The target was the bacterial endoribonuclease YoeB.

Target sequence: MGFRLVFSKQALKDARKLEQASLDRKAKKLLKILSENPFQNPPPYETLVGDLTGKYSRRINIHHRLVYKVLEEESTVIVFRMWTHYE

Starting nanobody, numbered sequentially along its chain: QVQLVESGGGLVQAGGSLRLSCAASGFTVSDGVVGWYRQAPGKQRELVAAIMLFALTFYADFVKGRFTISRGNAKNTVYLQMNSLSVEDTAVYYCATYLPTPDGGGYTEYWGQGTQVTVSS

Co-folded model of the target and the binder:
């Protein structure tokens, strides 16, 4: 694999929610893409702005997005979120 | 403190099997990425296998189905089951993890001390 993945504490909590919602298989496909080539397109990704400048998102489903940062020179992806909270 | 301790290495005949263990403390193995690496004399350290969230696993091409990475959450330990060993698998095997820095801008690498695997013909 080309990139190592690193998960924030919040991303780990989000992963448990995805498992409970039976979305872990979809999330797993995205994580596999990130580990091979985080800039792969398709599937598309969005470059985030504002307070999230320097981060990217990919759609897990209509509700949830995977939010990450790429440390290209270190071949590392930091995953910050995998769940969108709409309370 | 994060610590990783490898065990299970030794001398084995070609065609044999070994099971390596990576006992972790200071973090939970199900909450991170744990990788097995190896380094033979005169060669660069290379990834052998990794395990992460959702039981996603990765194997180097030279593994060719002979090794299996798994984790035992009750013991906070990651395993590498190595079957059909050949002389070319002789190396020091290390486990490693990568944890995010508190500010989220980077990560810290943690490595074990290694365990020697020697395969004789």
């Amino acid at each position: 694999m080309g990139f190592r993945l690193v998960f924030s504490k919040q991303a780990l909590k989000d992963a448990r929610k995805l498992e409970q919602a039976s979305l872990d298989r979809k999330a797993k496909k995205l994580l596999k893409i990130l580990s091979e080539n985080p800039f792969q397109n398709p599937p598309p990704y969005e470059t985030l702005v504002g307070d999230l400048t320097g981060k990217y998102s990919r759609r897990i489903n209509i509700h949830h997005r995977l939010v990450y940062k790429v440390l290209e020179e270190e071949s590392t992806v930091i995953v910050f979120r995998m769940w969108t909270h709409y309370e | 403190q994060v610590q990783l301790v490898e065990s299970g290495g030794g001398l084995v005949q070609a065609g044999g099997s070994l099971r390596l263990s990576c006992a972790a403390s200071g973090f939970t193995v199900s909450d991170g990425v744990v990788g097995w690496y190896r380094q033979a004399p005169g060669k660069q350290r290379e990834l052998v296998a990794a395990i992460m969230l959702f039981a996603l696993t990765f194997y180097a091409d030279f593994v060719k189905g002979r090794f299996t990475i798994s984790r035992g959450n009750a013991k906070n330990t990651v395993y590498l089951q190595m079957n059909s060993l050949s002389v070319e698998d002789t190396a020091v095997y290390y486990c490693a993890t990568y944890l995010p820095t508190p500010d989220g801008g980077g990560y810290t690498e943690y490595w074990g001390q290694g365990t020697q695997v020697t395969v004789s013909s």

All structures were computed, and every effect on binding is a prediction drawn from them rather than a measurement.

Judged against the starting design, F54M conferred no predicted change in binding. In the binder's CDR2, F54 lay against target A15, E19, D24, A27, K28, L31 and M82. Methionine retained only A15, E19 and K28, along with the backbone hydrogen bond to K28. A flexible hydrophobic side chain apparently filled enough of this site to stand in for the ring, but the edit was not kept.

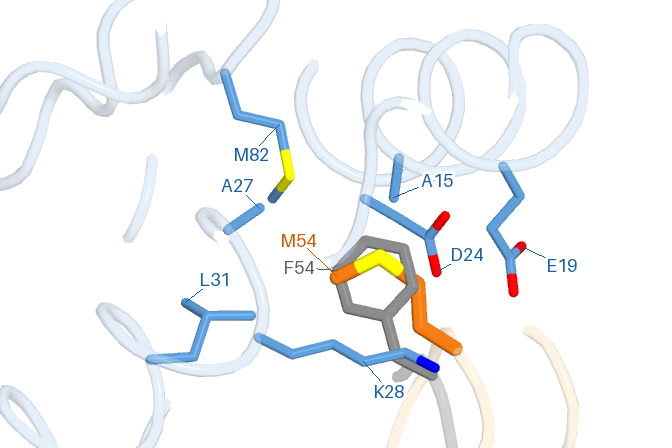
F54M is shown with target A15, E19, D24, A27, K28, L31 and M82, with the old side chain gray, the new one orange and target residues blue. These views use one predicted model apiece and draw its polar contacts as dashes; the text counts only contacts that most of the models share.

The predicted effect of L53F on binding was neutral. The CDR2 leucine contacted target F7, L12 and A15, and phenylalanine extended this set to L31 and M82. Binder P100 also gained contact with target F7. The hydrophobic patch seemed to accept a ring without rewarding it, and L53 stayed.

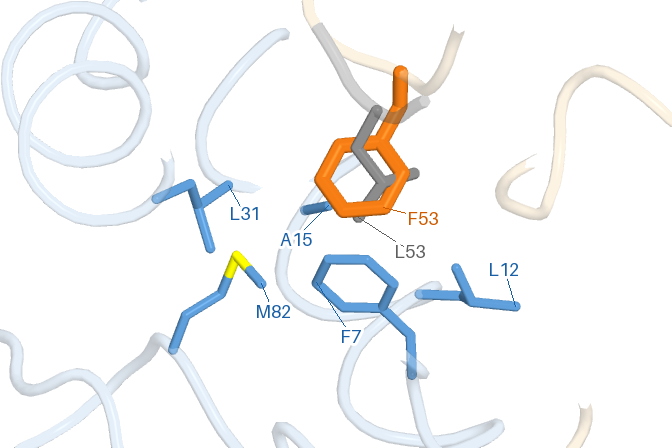
L53F is shown with target F7, L12, A15, L31 and M82.

When A55G was introduced, the modeled complex was about as tight as before. Alanine and glycine alike only grazed target K28, suggesting that this CDR2 methyl group contributed little. The contacts of binder M52 with target F7 and of binder F58 with target K32 disappeared at no evident cost. The starting design remained the running best.

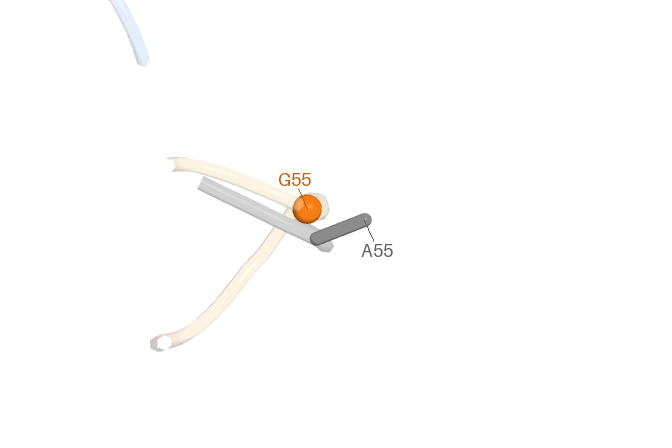
A55G is shown with no target residue close enough to be drawn.

With L53W, predicted affinity worsened sharply, and the mutant was dropped. Tryptophan met target F7, A15, L31 and M82 but left L12, while binder E109 gained a salt bridge to target R4. These contacts alone did not explain so large a penalty. Since phenylalanine had been tolerated, the indole was probably too bulky to sit well in the patch.

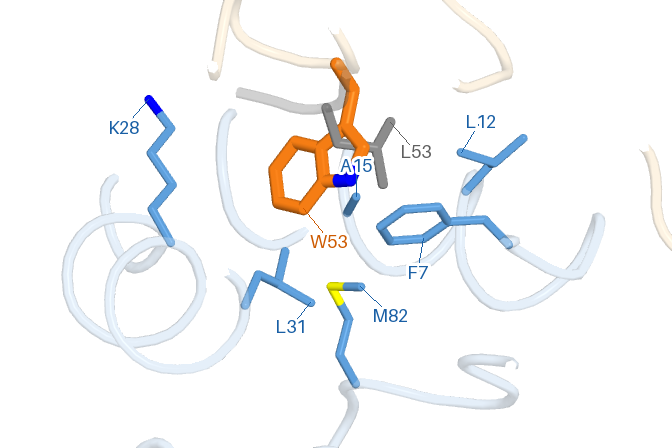
L53W is shown with target F7, L12, A15, K28, L31 and M82.

The F54G mutant was predicted to bind more loosely than the running best and was set aside. Glycine held no stable contact with the target, giving up both the ring's broad packing and the backbone hydrogen bond to target K28. Binder F58 also lost target S35. Unlike methionine, glycine presumably left the nonpolar surface of these helices uncovered.

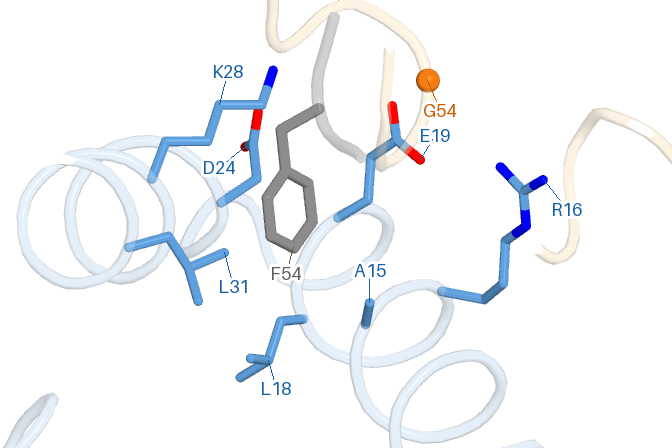
F54G is shown with target A15, R16, L18, E19, D24, K28 and L31.

Compared with the running best, G104L conferred improved predicted binding. The CDR3 glycine had only brushed target I78 and F80, whereas leucine rested against S8 and F80. Target F7 also gained binder P100 as a partner and lost binder M52. The benefit plausibly came from burying an aliphatic side chain against an aromatic ring, and G104L was carried forward.

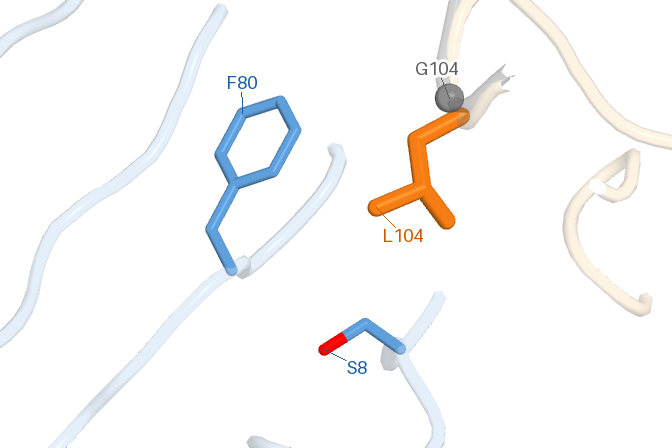
G104L is shown with target S8 and F80.

The computed effect of P100G on binding was unfavorable. Proline in CDR3 had contacted target V6 and F7, and glycine replaced this packing with a main-chain hydrogen bond to F7. Binder Y98 and P102 picked up contacts, but binder D31, V33 and L104 lost target L12, L5 and S8, respectively. Proline probably supplied both nonpolar surface and loop rigidity, and it was retained.

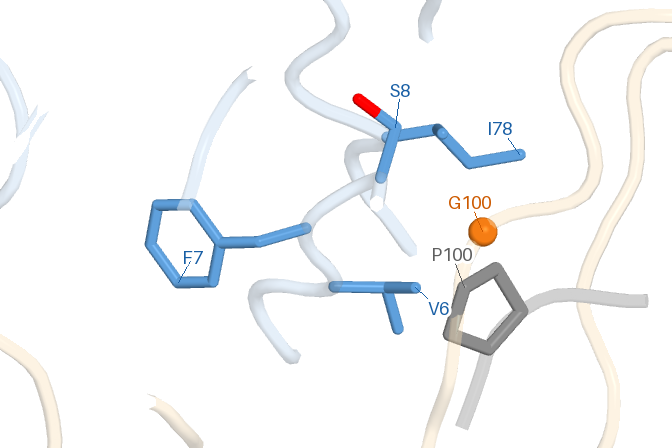
P100G is shown with target V6, F7, S8 and I78.

When G32Q was introduced, the complex was predicted to be tighter. The CDR1 glycine had made no lasting contact, while glutamine lay against target F7 and hydrogen-bonded to its backbone. Binder V33 and P100 lost contact with that residue, and binder F54 with target L18. Pairing a side-chain amide with the target's main chain apparently outweighed these losses, and G32Q+G104L became the running best.

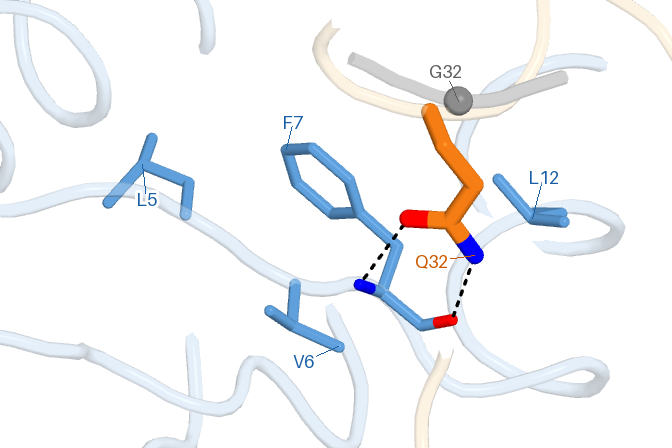
G32Q is shown with target L5, V6, F7 and L12.

With F54H, predicted affinity fell steeply, so the edit was discarded. Histidine made only glancing contact with target E19 and kept neither the packing of phenylalanine nor its backbone hydrogen bond. Contacts shifted elsewhere too, including the loss of packing between binder Q32 and target F7. A ring alone seemed insufficient, probably because imidazole was too polar for this site.

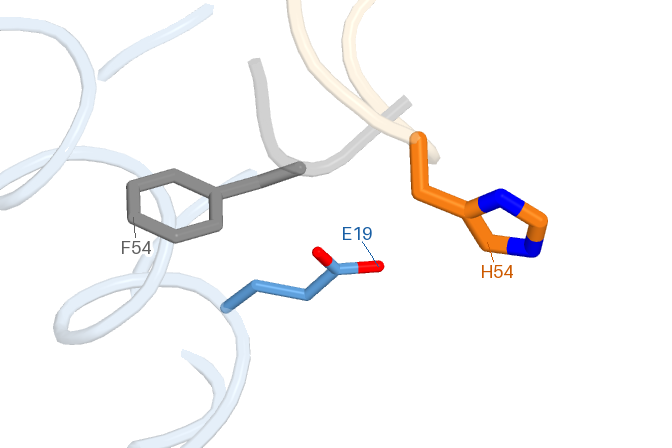
F54H is shown with target E19, with the old binder laid onto the new pose.

The G105S mutant was predicted to bind more tightly than the running best. Like glycine, serine at this CDR3 position only skirted target K69, L71 and I78. Binder F54 lost target M82, and binder F58 lost target K32 and S35, so the contacts did not explain the gain. Reduced loop flexibility was one possible cause. The running best became G32Q+G104L+G105S.

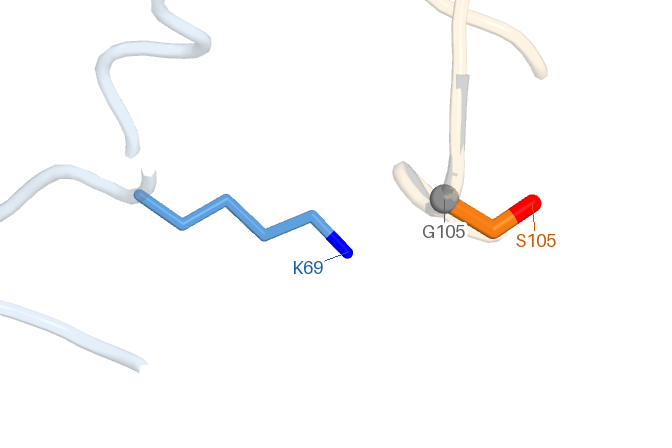
G105S is shown with target K69.

Judged against that design, L104F conferred diminished predicted binding. Phenylalanine preserved the contacts with target S8 and F80 and added a backbone hydrogen bond to K69. Binder Y107 exchanged packing against target L71 for R4, and binder F54 regained target M82. The contacts gave no clear cause, although the larger, stiffer ring may have fitted less well than leucine, which was kept.

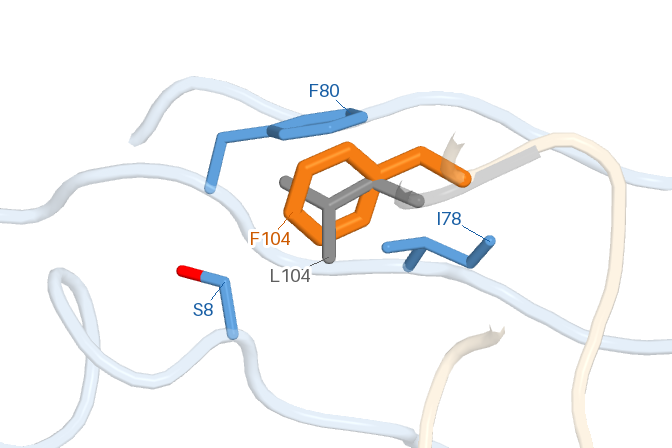
L104F is shown with target S8, I78 and F80.

S105E had essentially no effect on computed binding. Glutamate formed a salt bridge with target K69, which serine had scarcely reached. The cost of desolvating and ordering the charged side chains may have offset their attraction. The result was also consistent with either residue restraining the loop more than glycine did. S105 remained in place.

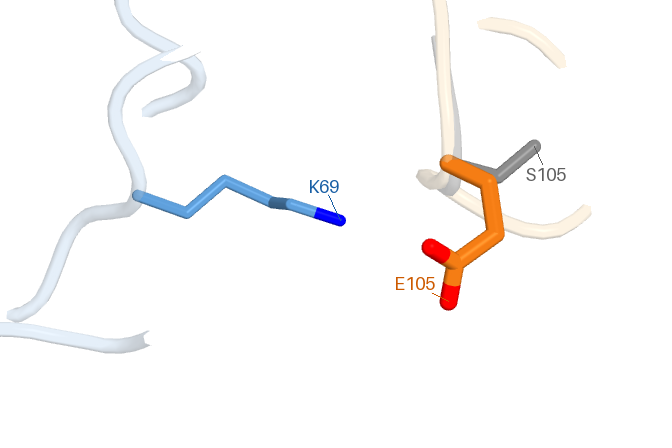
S105E is shown with target K69.

When L56Y was introduced, the modeled complex was weaker, and the edit was not adopted. The CDR2 leucine had lain along target K28, L31 and K32. Tyrosine kept the lysines but lost L31, and binder A50 lost contact with target M1. The branched aliphatic side chain probably reached the hydrophobic part of this helix better than the longer phenol could.

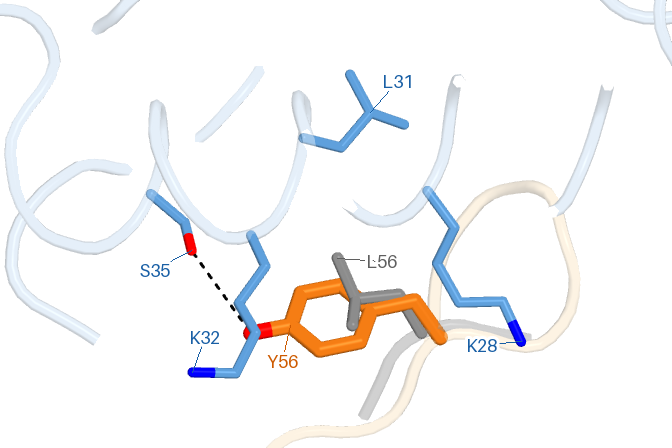
L56Y is shown with target K28, L31, K32 and S35.

With F54S, predicted affinity worsened greatly, and F54 was again retained. Serine hydrogen-bonded to target E19 but surrendered all of the ring's packing and the backbone bond to target K28. Gains elsewhere, including a salt bridge from binder D31 to target R16, did not compensate. Together with the methionine, glycine and histidine mutants, this pointed to a need for hydrophobic bulk at binder position 54.

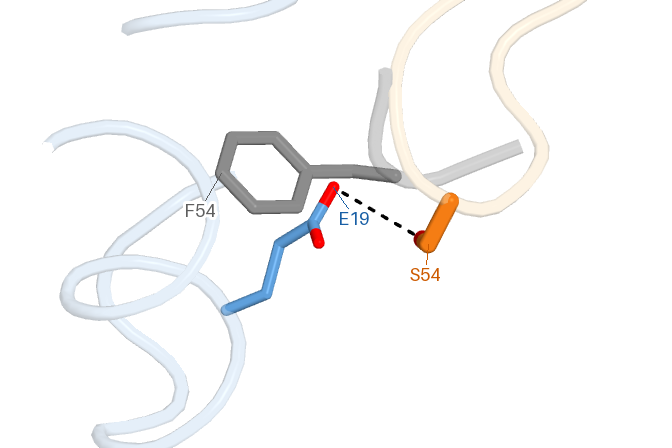
F54S is shown with target E19, with the old binder laid onto the new pose.

The V33L mutant was expected to bind more tightly than the running best and was carried forward. Valine in CDR1 had contacted target L5, whereas leucine reached M1 and R4 instead. Binder D31 also recovered the salt bridge to target R16 seen in the starting design. The longer side chain may have better covered the methionine and the aliphatic stem of the arginine, although its contribution could not be separated from that of the salt bridge.

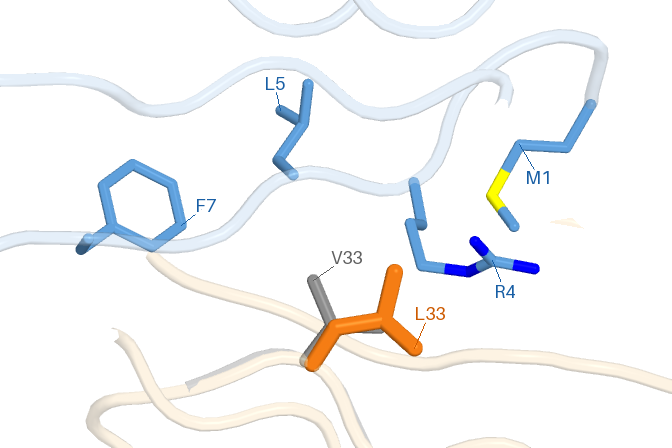
V33L is shown with target M1, R4, L5 and F7.

Relative to the running best, Y98F conferred no appreciable change in predicted binding and was not kept. Both rings at this CDR3 position lay against target R4, suggesting that the contact depended on the aromatic ring and had little need of the hydroxyl.

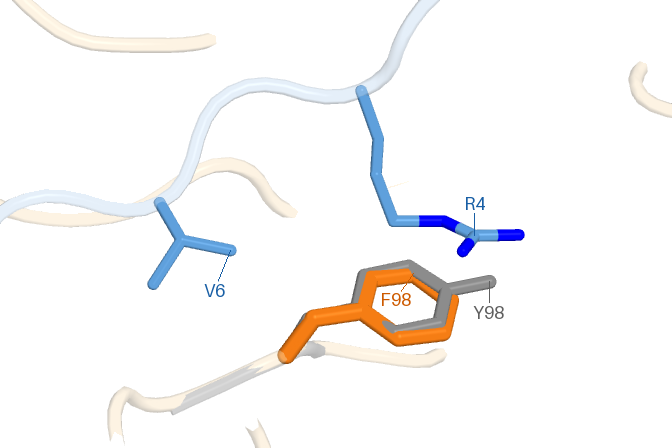
Y98F is shown with target R4 and V6.

The predicted effect of L53I on binding was neutral, and leucine stayed. In the running best, L53 contacted target F7, L12, A15 and L31, while isoleucine kept only F7 and L31. Losing target L12 was thus tolerable, which supported excess size as the likelier reason for the tryptophan penalty.

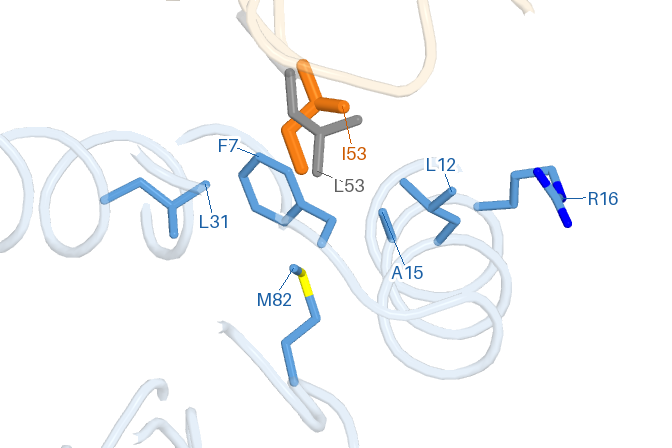
L53I is shown with target F7, L12, A15, R16, L31 and M82.

The best design overall was G32Q+V33L+G104L+G105S. It was predicted to bind far better than the starting design, and its interface was modeled with confidence.

Final sequence: QVQLVESGGGLVQAGGSLRLSCAASGFTVSDQLVGWYRQAPGKQRELVAAIMLFALTFYADFVKGRFTISRGNAKNTVYLQMNSLSVEDTAVYYCATYLPTPDLSGYTEYWGQGTQVTVSS

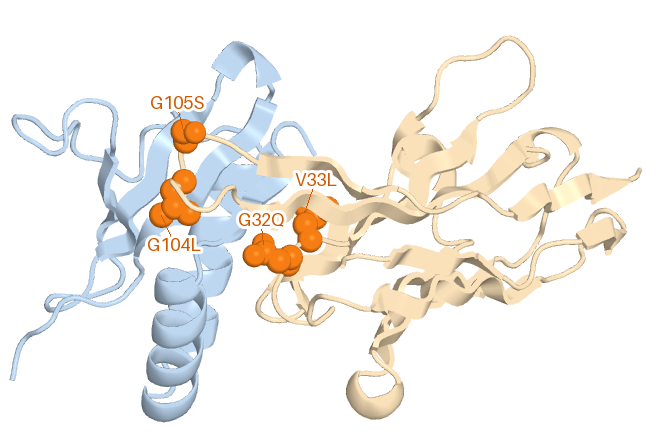
The whole final complex is shown with the target pale blue, the binder pale orange and the side chains that differ from the start as orange spheres.

Overall, the predictions favored a hydrophobic CDR2 set against target F7 and the helical surface from L12 to K32. Binder position 54 needed a large nonpolar side chain, either phenylalanine or methionine. Position 53 accepted leucine, isoleucine or phenylalanine, and position 56 favored leucine, which reached target L31.

In CDR1, the predictions favored glutamine at 32, bonded to the backbone of target F7, and leucine at 33, against target M1 and R4. In CDR3, they favored proline at 100 beside target V6, leucine at 104 against target S8 and F80, and serine or glutamate at 105. Tyrosine and phenylalanine served equally at 98. Binder D31 paired with target R16, and binder Y107 hydrogen-bonded to target R4 and E74, but neither position was varied.

The edits most strongly disfavored by the predictions were histidine or serine at binder position 54 and tryptophan at 53, followed by glycine at 54 or 100, tyrosine at 56 and phenylalanine in place of leucine at 104. A new hydrogen bond or salt bridge did not reliably improve predicted binding, and trading well-fitted hydrophobic packing for one was best avoided.